Redesigning an antibody Fv against a DUF771 domain

The starting design is an antibody Fv that sits on a mostly helical surface of a DUF771 domain-containing protein from Schleiferilactobacillus harbinensis. Its heavy chain (HC) meets a cluster of basic side chains, while its light chain (LC) covers a neighbouring, less charged patch. All structures and binding outcomes here are computer predictions rather than measurements.

Target: MPELVKRYHQNPTWFADNVFQVPRFMKVLRGQCVMYPREGVKGYTCEPEAFGEFMKKWFPEIAQNAIKGGKF

Starting design: VH: QVQLQQWGAGLLKPSETLSLTCAVYGVSSDNYYIYWIRQPPGKGLEWIGEINQSENTEYNPSLKSRVTISVDTSKNQFSLKLSSVTAADTAVYYCARDDLSVEYDLTLALDIWGQGTMVTVSS VL: DIQMTQSPSSLSASVGDRVTITCRASQSVGSLLNWYQQKPGKAPKLLIYAASKLESGVPSRFSGSGSGTDFTLTISSLQPEDFATYYCQQTKSYPLTFGQGTKLEIK

The predicted pose of the binder on its target:
């Protein structure tokens, strides 16, 4: 998680809300390149290469969907 | 082309188990989810849950204790069971598809729906 | 849970009118919002996905706009086949939720 915060300048809650917990994204991330929180494990663990490719492909849409308060 | 066909018992007594089936025809891949959605007479739509061919499931928390969604992968048939029904469960029940091979600009989109099954729970 | 509230609940309009239906989310959903059309006795039909993208085969008189919490479905010139109930749906988070619907009736 700290590497993601540094690379994308977003806090862990932002990633949960805008990436990991988005229903369509969960279907391609959970059990593939991201280990989700469960009993006894509180954080998300990302396989760096596969998750990096996901973010590279989808970041424009992720960033656009994360805009709040009508900034545009 | 792609079609979802539904069937199951339409009249139940209180405490019985609702059991519906949705068959998927005309697909070229298994890369999709089937959703169950219900609509009480004259009312809006409520998401019940979803499943894929690998049995990955999600349920509406309001129904999770009573609902089971399953798949028979050999027949492309998806089943909904809802236990302990009451009059509040009277609704038209739909299955619908989200095709993961079509990206829909990162949104989940239910592009094909079954015709619906009216389920009435007697008072 | 994200609540979706549509306005108005119903409206009457004439063929040829421009109609606007709104949908408000209790929390931001970004652009993760769909619009469906439902005619009596039939299943919903997808019209708009990702707030503004027209589904294949849907007439260009339908358009969607908005982001965040406030969304609009517009029909630029009503046709007889457009009299139906319209639902918005957010896909930002579970549980997936729909608006309560807007019934569009012929005047």
């Amino acid at each position: 998680m700290p590497e993601l915060v540094k690379r994308y300048h977003q806090n862990p809650t932002w990633f949960a809300d805008n990436v990991f917990q988005v229903p369509r994204f969960m279907k391609v991330l959970r059990g593939q390149c991201v280990m989700y929180p469960r009993e006894g494990v509180k954080g998300y663990t990302c396989e760096p290469e596969a998750f990096g490719e996901f973010m590279k492909k989808w970041f424009p849409e992720i960033a656009q969907n994360a805009i709040k308060g009508g900034k545009f | 082309q792609v079609q979802l066909q539904q069937w199951g018992a339409g009249l139940l007594k209180p405490s019985e188990t609702l059991s519906l089936t949705c068959a998927v025809y005309g697909v070229s891949s298994d890369n999709y989810y089937i959703y169950w959605i219900r609509q009480p007479p004259g009312k809006g739509l409520e998401w019940i849950g979803e499943i894929n061919q690998s049995e990955n499931t999600e349920y509406n928390p309001s129904l999770k204790s009573r609902v089971t969604i399953s798949v028979d992968t050999s027949k492309n048939q998806f089943s909904l069971k809802l236990s302990s029904v009451t009059a509040a469960d009277t609704a038209v029940y739909y299955c619908a598809r989200d095709d993961l091979s079509v990206e829909y600009d990162l949104t989940l989109a239910l592009d094909i729906w079954g015709q619906g099954t009216m389920v009435t729970v007697s008072s | 849970d994200i609540q979706m509230t549509q306005s108005p609940s119903s409206l009457s309009a004439s063929v040829g009118d421009r109609v606007t239906i709104t949908c408000r989310a209790s929390q931001s959903v970004g652009s993760l919002l769909n619009w469906y059309q439902q005619k009596p006795g039939k299943a919903p039909k997808l019209l708009i996905y990702a707030a503004s993208k027209l589904e294949s085969g849907v007439p260009s008189r339908f358009s969607g706009s908005g982001s965040g919490t406030d969304f609009t479905l517009t029909i630029s010139s009503l046709q007889p086949e457009d009299f139906a109930t319209y639902y918005c749906q957010q896909t930002k988070s579970y549980p997936l939720t729909f608006g309560q619907g807007t019934k569009l009736e012929i005047k």

Numbering runs sequentially along each chain, and residues without an HC or LC label belong to the target. K27 is surrounded by HC Y33, Y35, E50 and L100 and by LC Y94. HC CDR3 wraps R24 and reaches F25, K57 and W58, while LC CDR3 lies over V22, P23 and M26. Each design mutates the parent sequence, meaning the best one so far.

We begin with HC L100G + LC S31Q. The leucine rests against K27, and the serine grazes N65. This design is predicted to underperform the parent sequence. It has no reliable docked position, so any explanation is tentative, but glycine would remove nonpolar cover from the lysine's long stem.

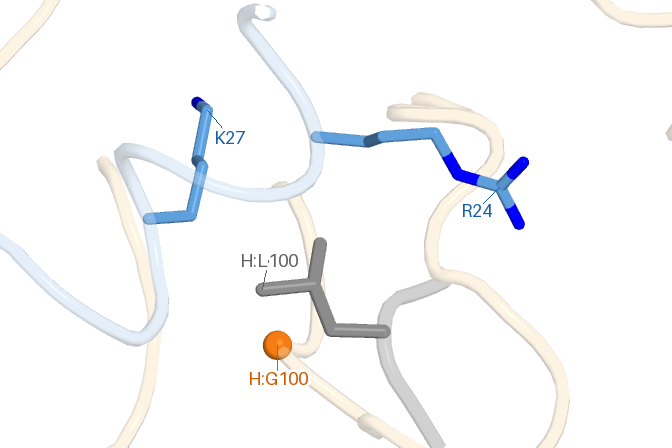
HC L100G near R24 and K27, with the old side chain gray, the new one orange and target residues blue. In every panel, a dashed line is a polar contact in that particular model; a bond that most other predictions lack is treated as absent in the text.

Next is HC L100D + LC G30Y + LC L32Q, replacing the same leucine and two residues beside N65. Taken as a whole, it is expected to bind about as tightly as the parent sequence. The Fv shifts, with LC Y30 reaching N65 and G69 and LC Q32 hydrogen bonding to R24. HC D100 finds no lasting partner, and K27 exchanges its bonds to HC Y35, HC E50 and LC Y94 for HC D98 and T107. Gains and losses apparently cancel.

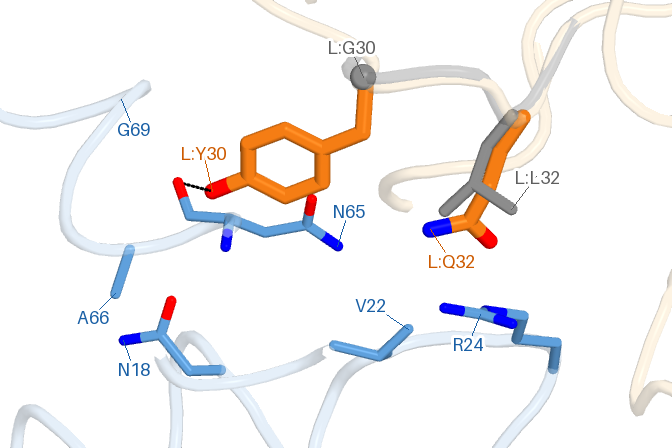
LC G30Y + LC L32Q near V22, R24, N65 and G69, with the old binder overlaid on the new pose.

HC E58F + LC T91S replaces a glutamate paired with R30 and a threonine skimming V22 and P23. The modelled binding ends up about where it was. The phenylalanine leans on M26 and K27, perhaps compensating for the missing salt bridge and a lost LC Y94 hydrogen bond. The serine stays marginal.

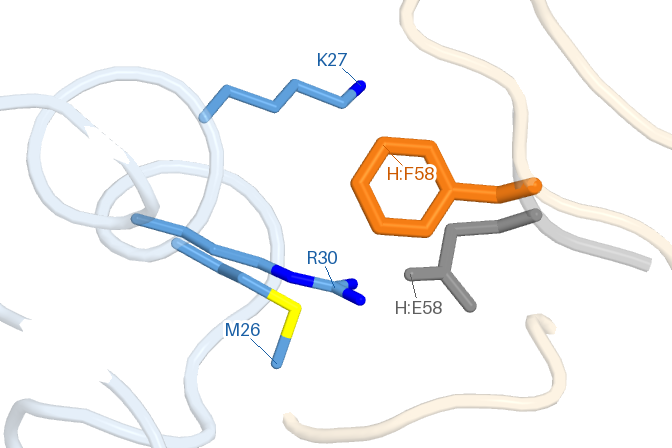
HC E58F beside M26, K27 and R30.

In HC L108R + LC S31G + LC L96R, the leucines being replaced touch R24 and P23 respectively, and the serine brushes N65. With these mutations, predicted engagement is severely impaired. No dependable pose emerges. Two arginines placed near R24 and K27 plausibly bring both repulsion and crowding.

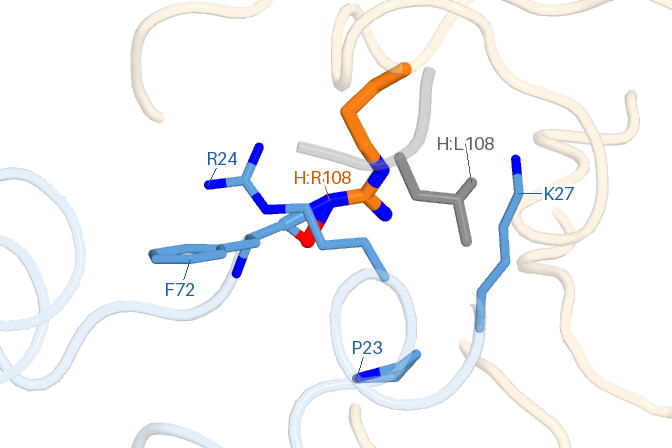
HC L108R near P23, R24 and K27.

HC Y35R + HC E50S + LC L32G changes a hydrogen bond partner and a salt bridge partner of K27, plus the leucine against N65. Here, computed binding gets worse. The arginine hardly reaches K27, the serine and glycine make no lasting contact, and LC Y94 loses its hydrogen bond. HC D98 and T107 pick up K27, as in the earlier shifted pose, but this time the LC gains nothing near N65, which may explain the difference.

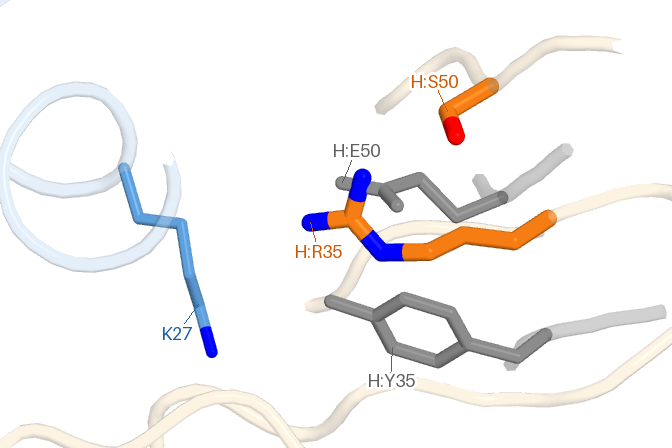
HC Y35R + HC E50S around K27.

HC Y104F + LC T91D alters two peripheral residues, the tyrosine near R24 and the threonine near V22 and P23. The design is predicted to perform like the parent sequence. The Fv moves, letting the phenylalanine nestle among V28, C33, A50 and F54, while the aspartate pairs with R24 and K27. HC E58 loses R30, and the new arrangement seems merely equivalent.

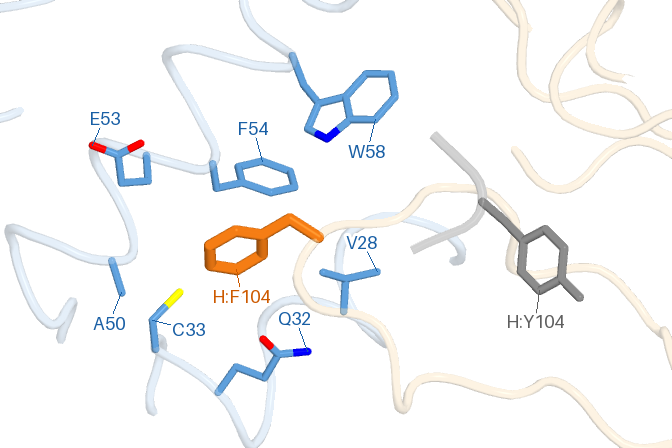
HC Y104F among V28, C33, A50 and F54, with the old binder overlaid on the new pose.

HC E103Y + HC T107V + HC L108F removes a glutamate that pairs with K57 and lies against W58. All three original residues contact R24, the threonine only faintly. This variant is expected to bind less tightly than the parent sequence. Its placement is uncertain, and either the lost charge or the added bulk could be responsible.

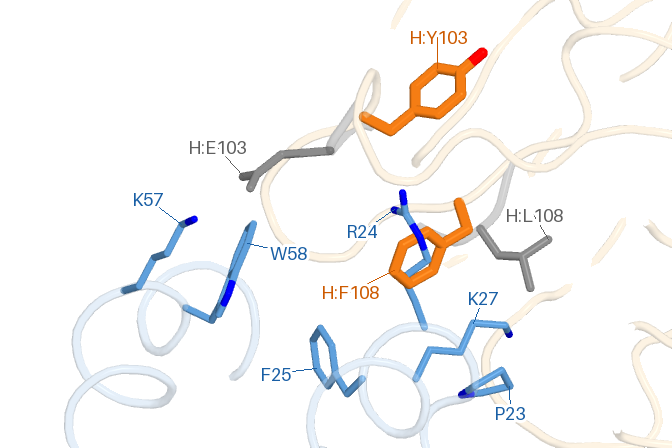
HC L108F + HC E103Y near R24, K57 and W58, with the variant overlaid on the earlier pose.

HC L100I + LC Y94L changes two neighbours of K27. The tyrosine hydrogen bonds to it and also covers P23 and M26. Predicted binding ends up much worse, with no trustworthy pose. Leucine can supply neither the tyrosine's flat ring nor its hydroxyl, though the branched isoleucine may also fit poorly.

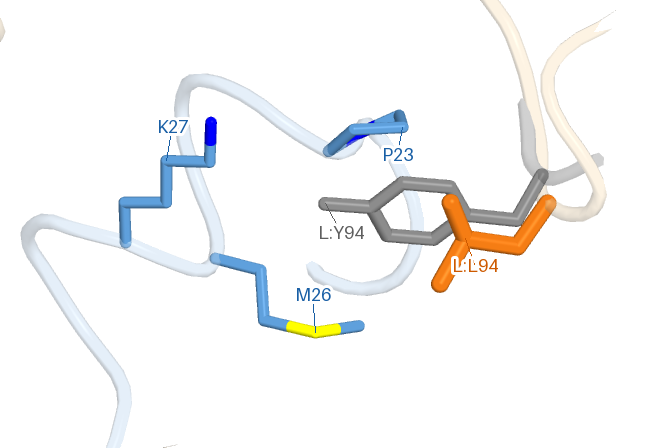
LC Y94L beside P23, M26 and K27.

HC L100I + HC V102I + LC Y94D revisits both positions and adds a valine whose backbone bonds to R24. Engagement is predicted to be badly impaired, again without a settled pose. Aspartate might complement K27, but it is a poor cover for proline and methionine. Both tyrosine replacements come with HC L100I, so the cause remains ambiguous.

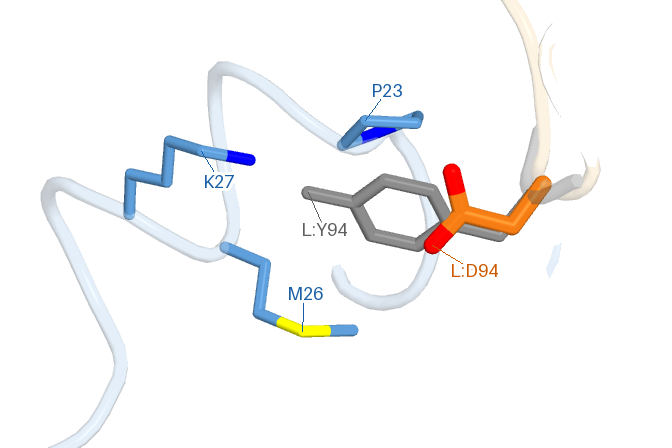
LC Y94D beside P23, M26 and K27.

HC E103N + HC L108F returns to the glutamate at K57 and the leucine at R24. Modelled binding gets worse, and the Fv cannot be placed with confidence. As with the earlier tyrosine version, loss of the acid coincides with a ring at HC 108, and their effects cannot be separated.

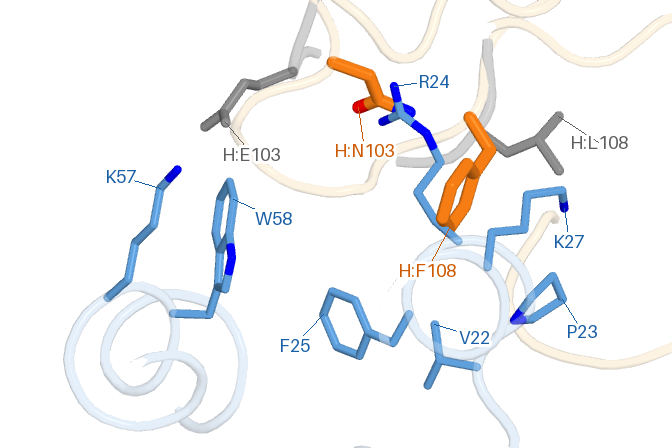
HC L108F + HC E103N near R24, K57 and W58, with the variant overlaid on the earlier pose.

HC Y33I + HC V102L replaces a ring lying against K27 and the valine that bonds to R24 through its backbone. The design is predicted to fall far short of the parent sequence. With no credible pose, we can only suspect that K27 misses its aromatic wall or that leucine disturbs the loop.

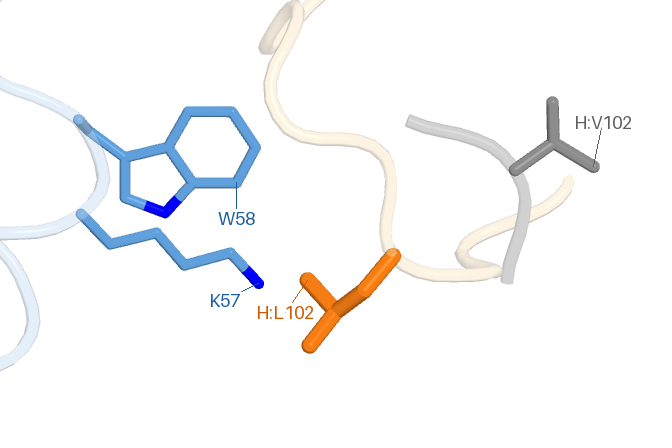
HC V102L near K57 and W58, with the variant overlaid on the earlier pose.

LC S31F + LC K92M changes the serine grazing N65 and a lysine resting on V22. Together, they are expected to give tighter binding, and this becomes the parent sequence. The phenylalanine spreads over Q64 and N65, with a backbone hydrogen bond to the latter. Methionine keeps the V22 contact, and LC S28 now reaches G69. The wider footprint probably helps.

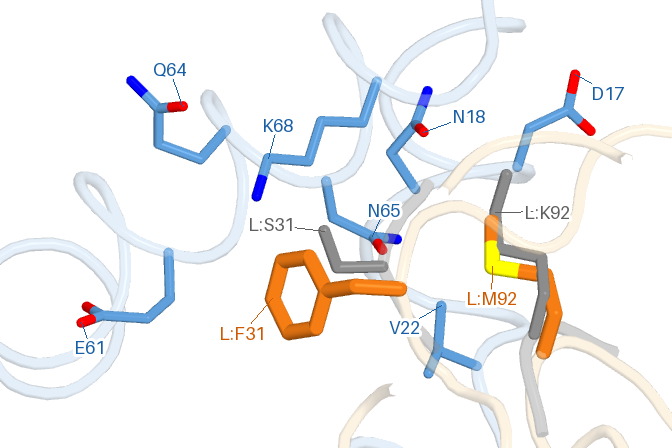
LC K92M + LC S31F near V22, Q64 and N65.

HC L106G + HC T107G strips away a leucine lying on F25 and W58 and a threonine just touching R24. The binder ends up with better predicted binding, so both glycines are carried forward. They scarcely contact the target, but HC L100 now meets R24 through a backbone hydrogen bond instead of packing, and HC E103 settles against W58. A more pliable loop may seat its other residues better.

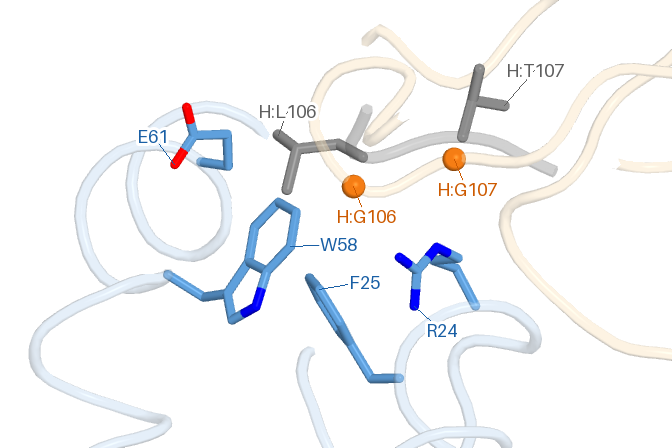
HC L106G + HC T107G near R24, F25 and W58.

LC L32R + LC M92K replaces the leucine at N65 and restores the original lysine in place of the methionine at V22. Predicted engagement is preserved, and the parent sequence stands. The arginine spans V22 and N65, while the lysine hydrogen bonds to the D17 backbone, which looks like an even exchange.

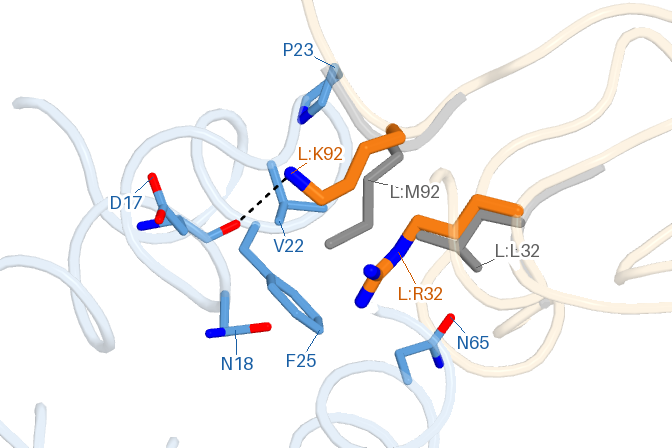
LC M92K + LC L32R near D17, V22 and N65.

HC G107V + LC F31S + LC L32Y changes a glycine near R24, the phenylalanine now lying on Q64 and K68, and the leucine at N65. Computed binding gets worse. The valine backbone bonds to R24, as do HC D98 and D99, the serine bonds to K68, and the tyrosine covers V22 and N65. However, the phenylalanine's packing, the HC L100 bond to R24 and the LC M92 contact with V22 all disappear, and these may matter more.

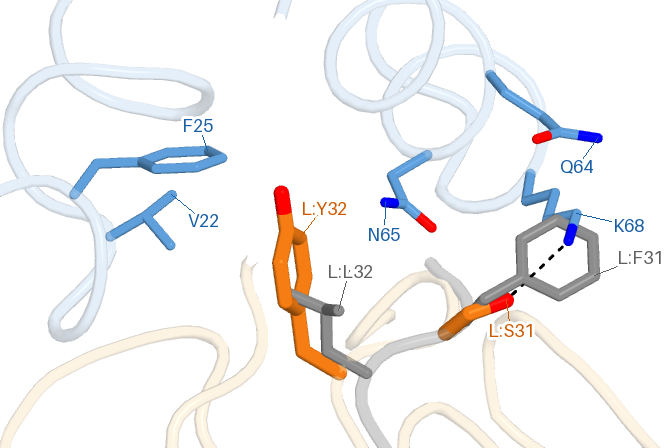
LC F31S + LC L32Y near V22, Q64, N65 and K68.

LC L32R + LC T91V + LC M92K changes the N65 and V22 contacts again, along with the threonine skimming V22 and P23. This design is predicted to outperform the parent sequence and replaces it. The arginine and lysine behave as before, so comparison with that pair alone credits LC T91V in this background. The valine only brushes P23, and the contacts do not explain the gain.

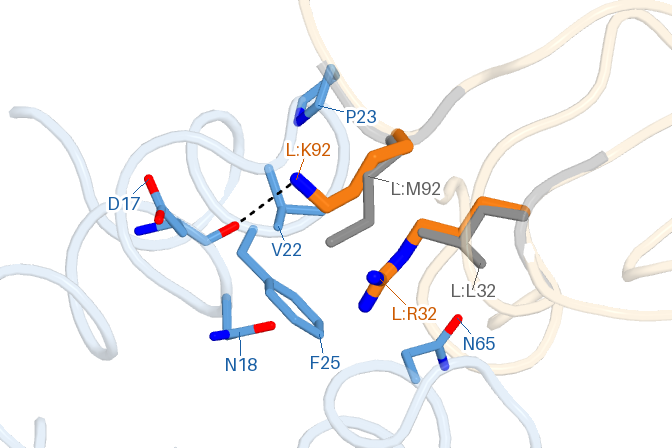
LC M92K + LC L32R near D17, V22, P23 and N65.

HC E103Y + HC G106K replaces the glutamate at K57 and W58 and a glycine lying loosely by R24, F25 and W58. The variant is expected to bind far less tightly than the parent sequence. The tyrosine moves to R24 and V28, the lysine finds no stable partner, and HC L100 loses its bond to R24. LC R32 gains a salt bridge to E61, but removing an acid and adding a base beside this positive surface probably costs more.

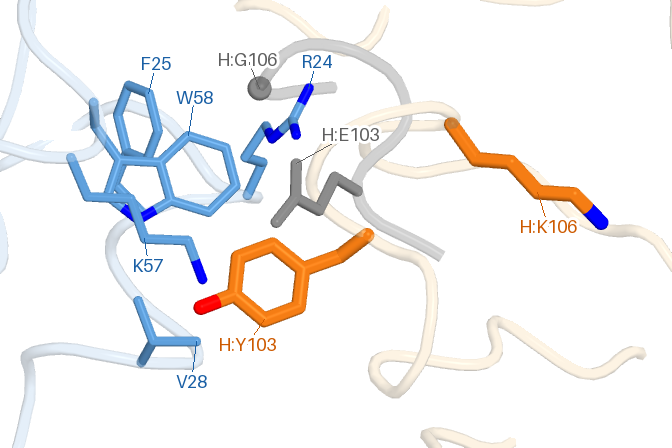
HC E103Y + HC G106K near R24, V28, K57 and W58.

The best design overall carries HC L106G + HC T107G + LC S31F + LC L32R + LC T91V, with LC 92 back to lysine. Its interface is confidently modelled, and its predicted binding is far better than that of the starting design.

Final design: VH: QVQLQQWGAGLLKPSETLSLTCAVYGVSSDNYYIYWIRQPPGKGLEWIGEINQSENTEYNPSLKSRVTISVDTSKNQFSLKLSSVTAADTAVYYCARDDLSVEYDGGLALDIWGQGTMVTVSS VL: DIQMTQSPSSLSASVGDRVTITCRASQSVGFRLNWYQQKPGKAPKLLIYAASKLESGVPSRFSGSGSGTDFTLTISSLQPEDFATYYCQQVKSYPLTFGQGTKLEIK

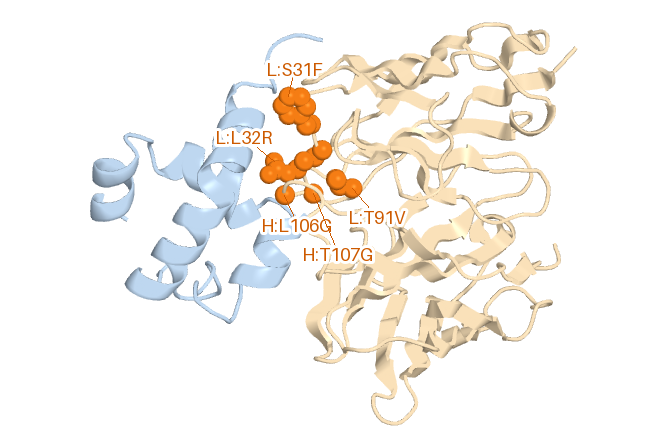
The whole final complex, with the target pale blue, the binder pale orange and side chains that differ from the start as orange spheres.

For this target, the predictions favor enclosing K27 with tyrosines at HC 33, HC 35 and LC 94, an acid at HC 50 and leucine at HC 100. LC Y94 and L96 give P23 a nonpolar cover. Glutamate at HC 103 suits K57 and W58, whereas the salt bridge from HC E58 to R30 appears exchangeable. Glycines at HC 106 and 107 seem to help the loop meet R24 with its backbone. On the LC, the favored combination is an aromatic at 31 against Q64, arginine at 32 across V22 and N65, valine at 91, and lysine at 92 reaching D17.

The predictions discourage new positive charges near R24 and K27, extra bulk at HC 108, and loss of the tyrosines around K27 or the acid at HC 103. These warnings all come from combined mutations, so they apply more firmly to each region than to any single residue.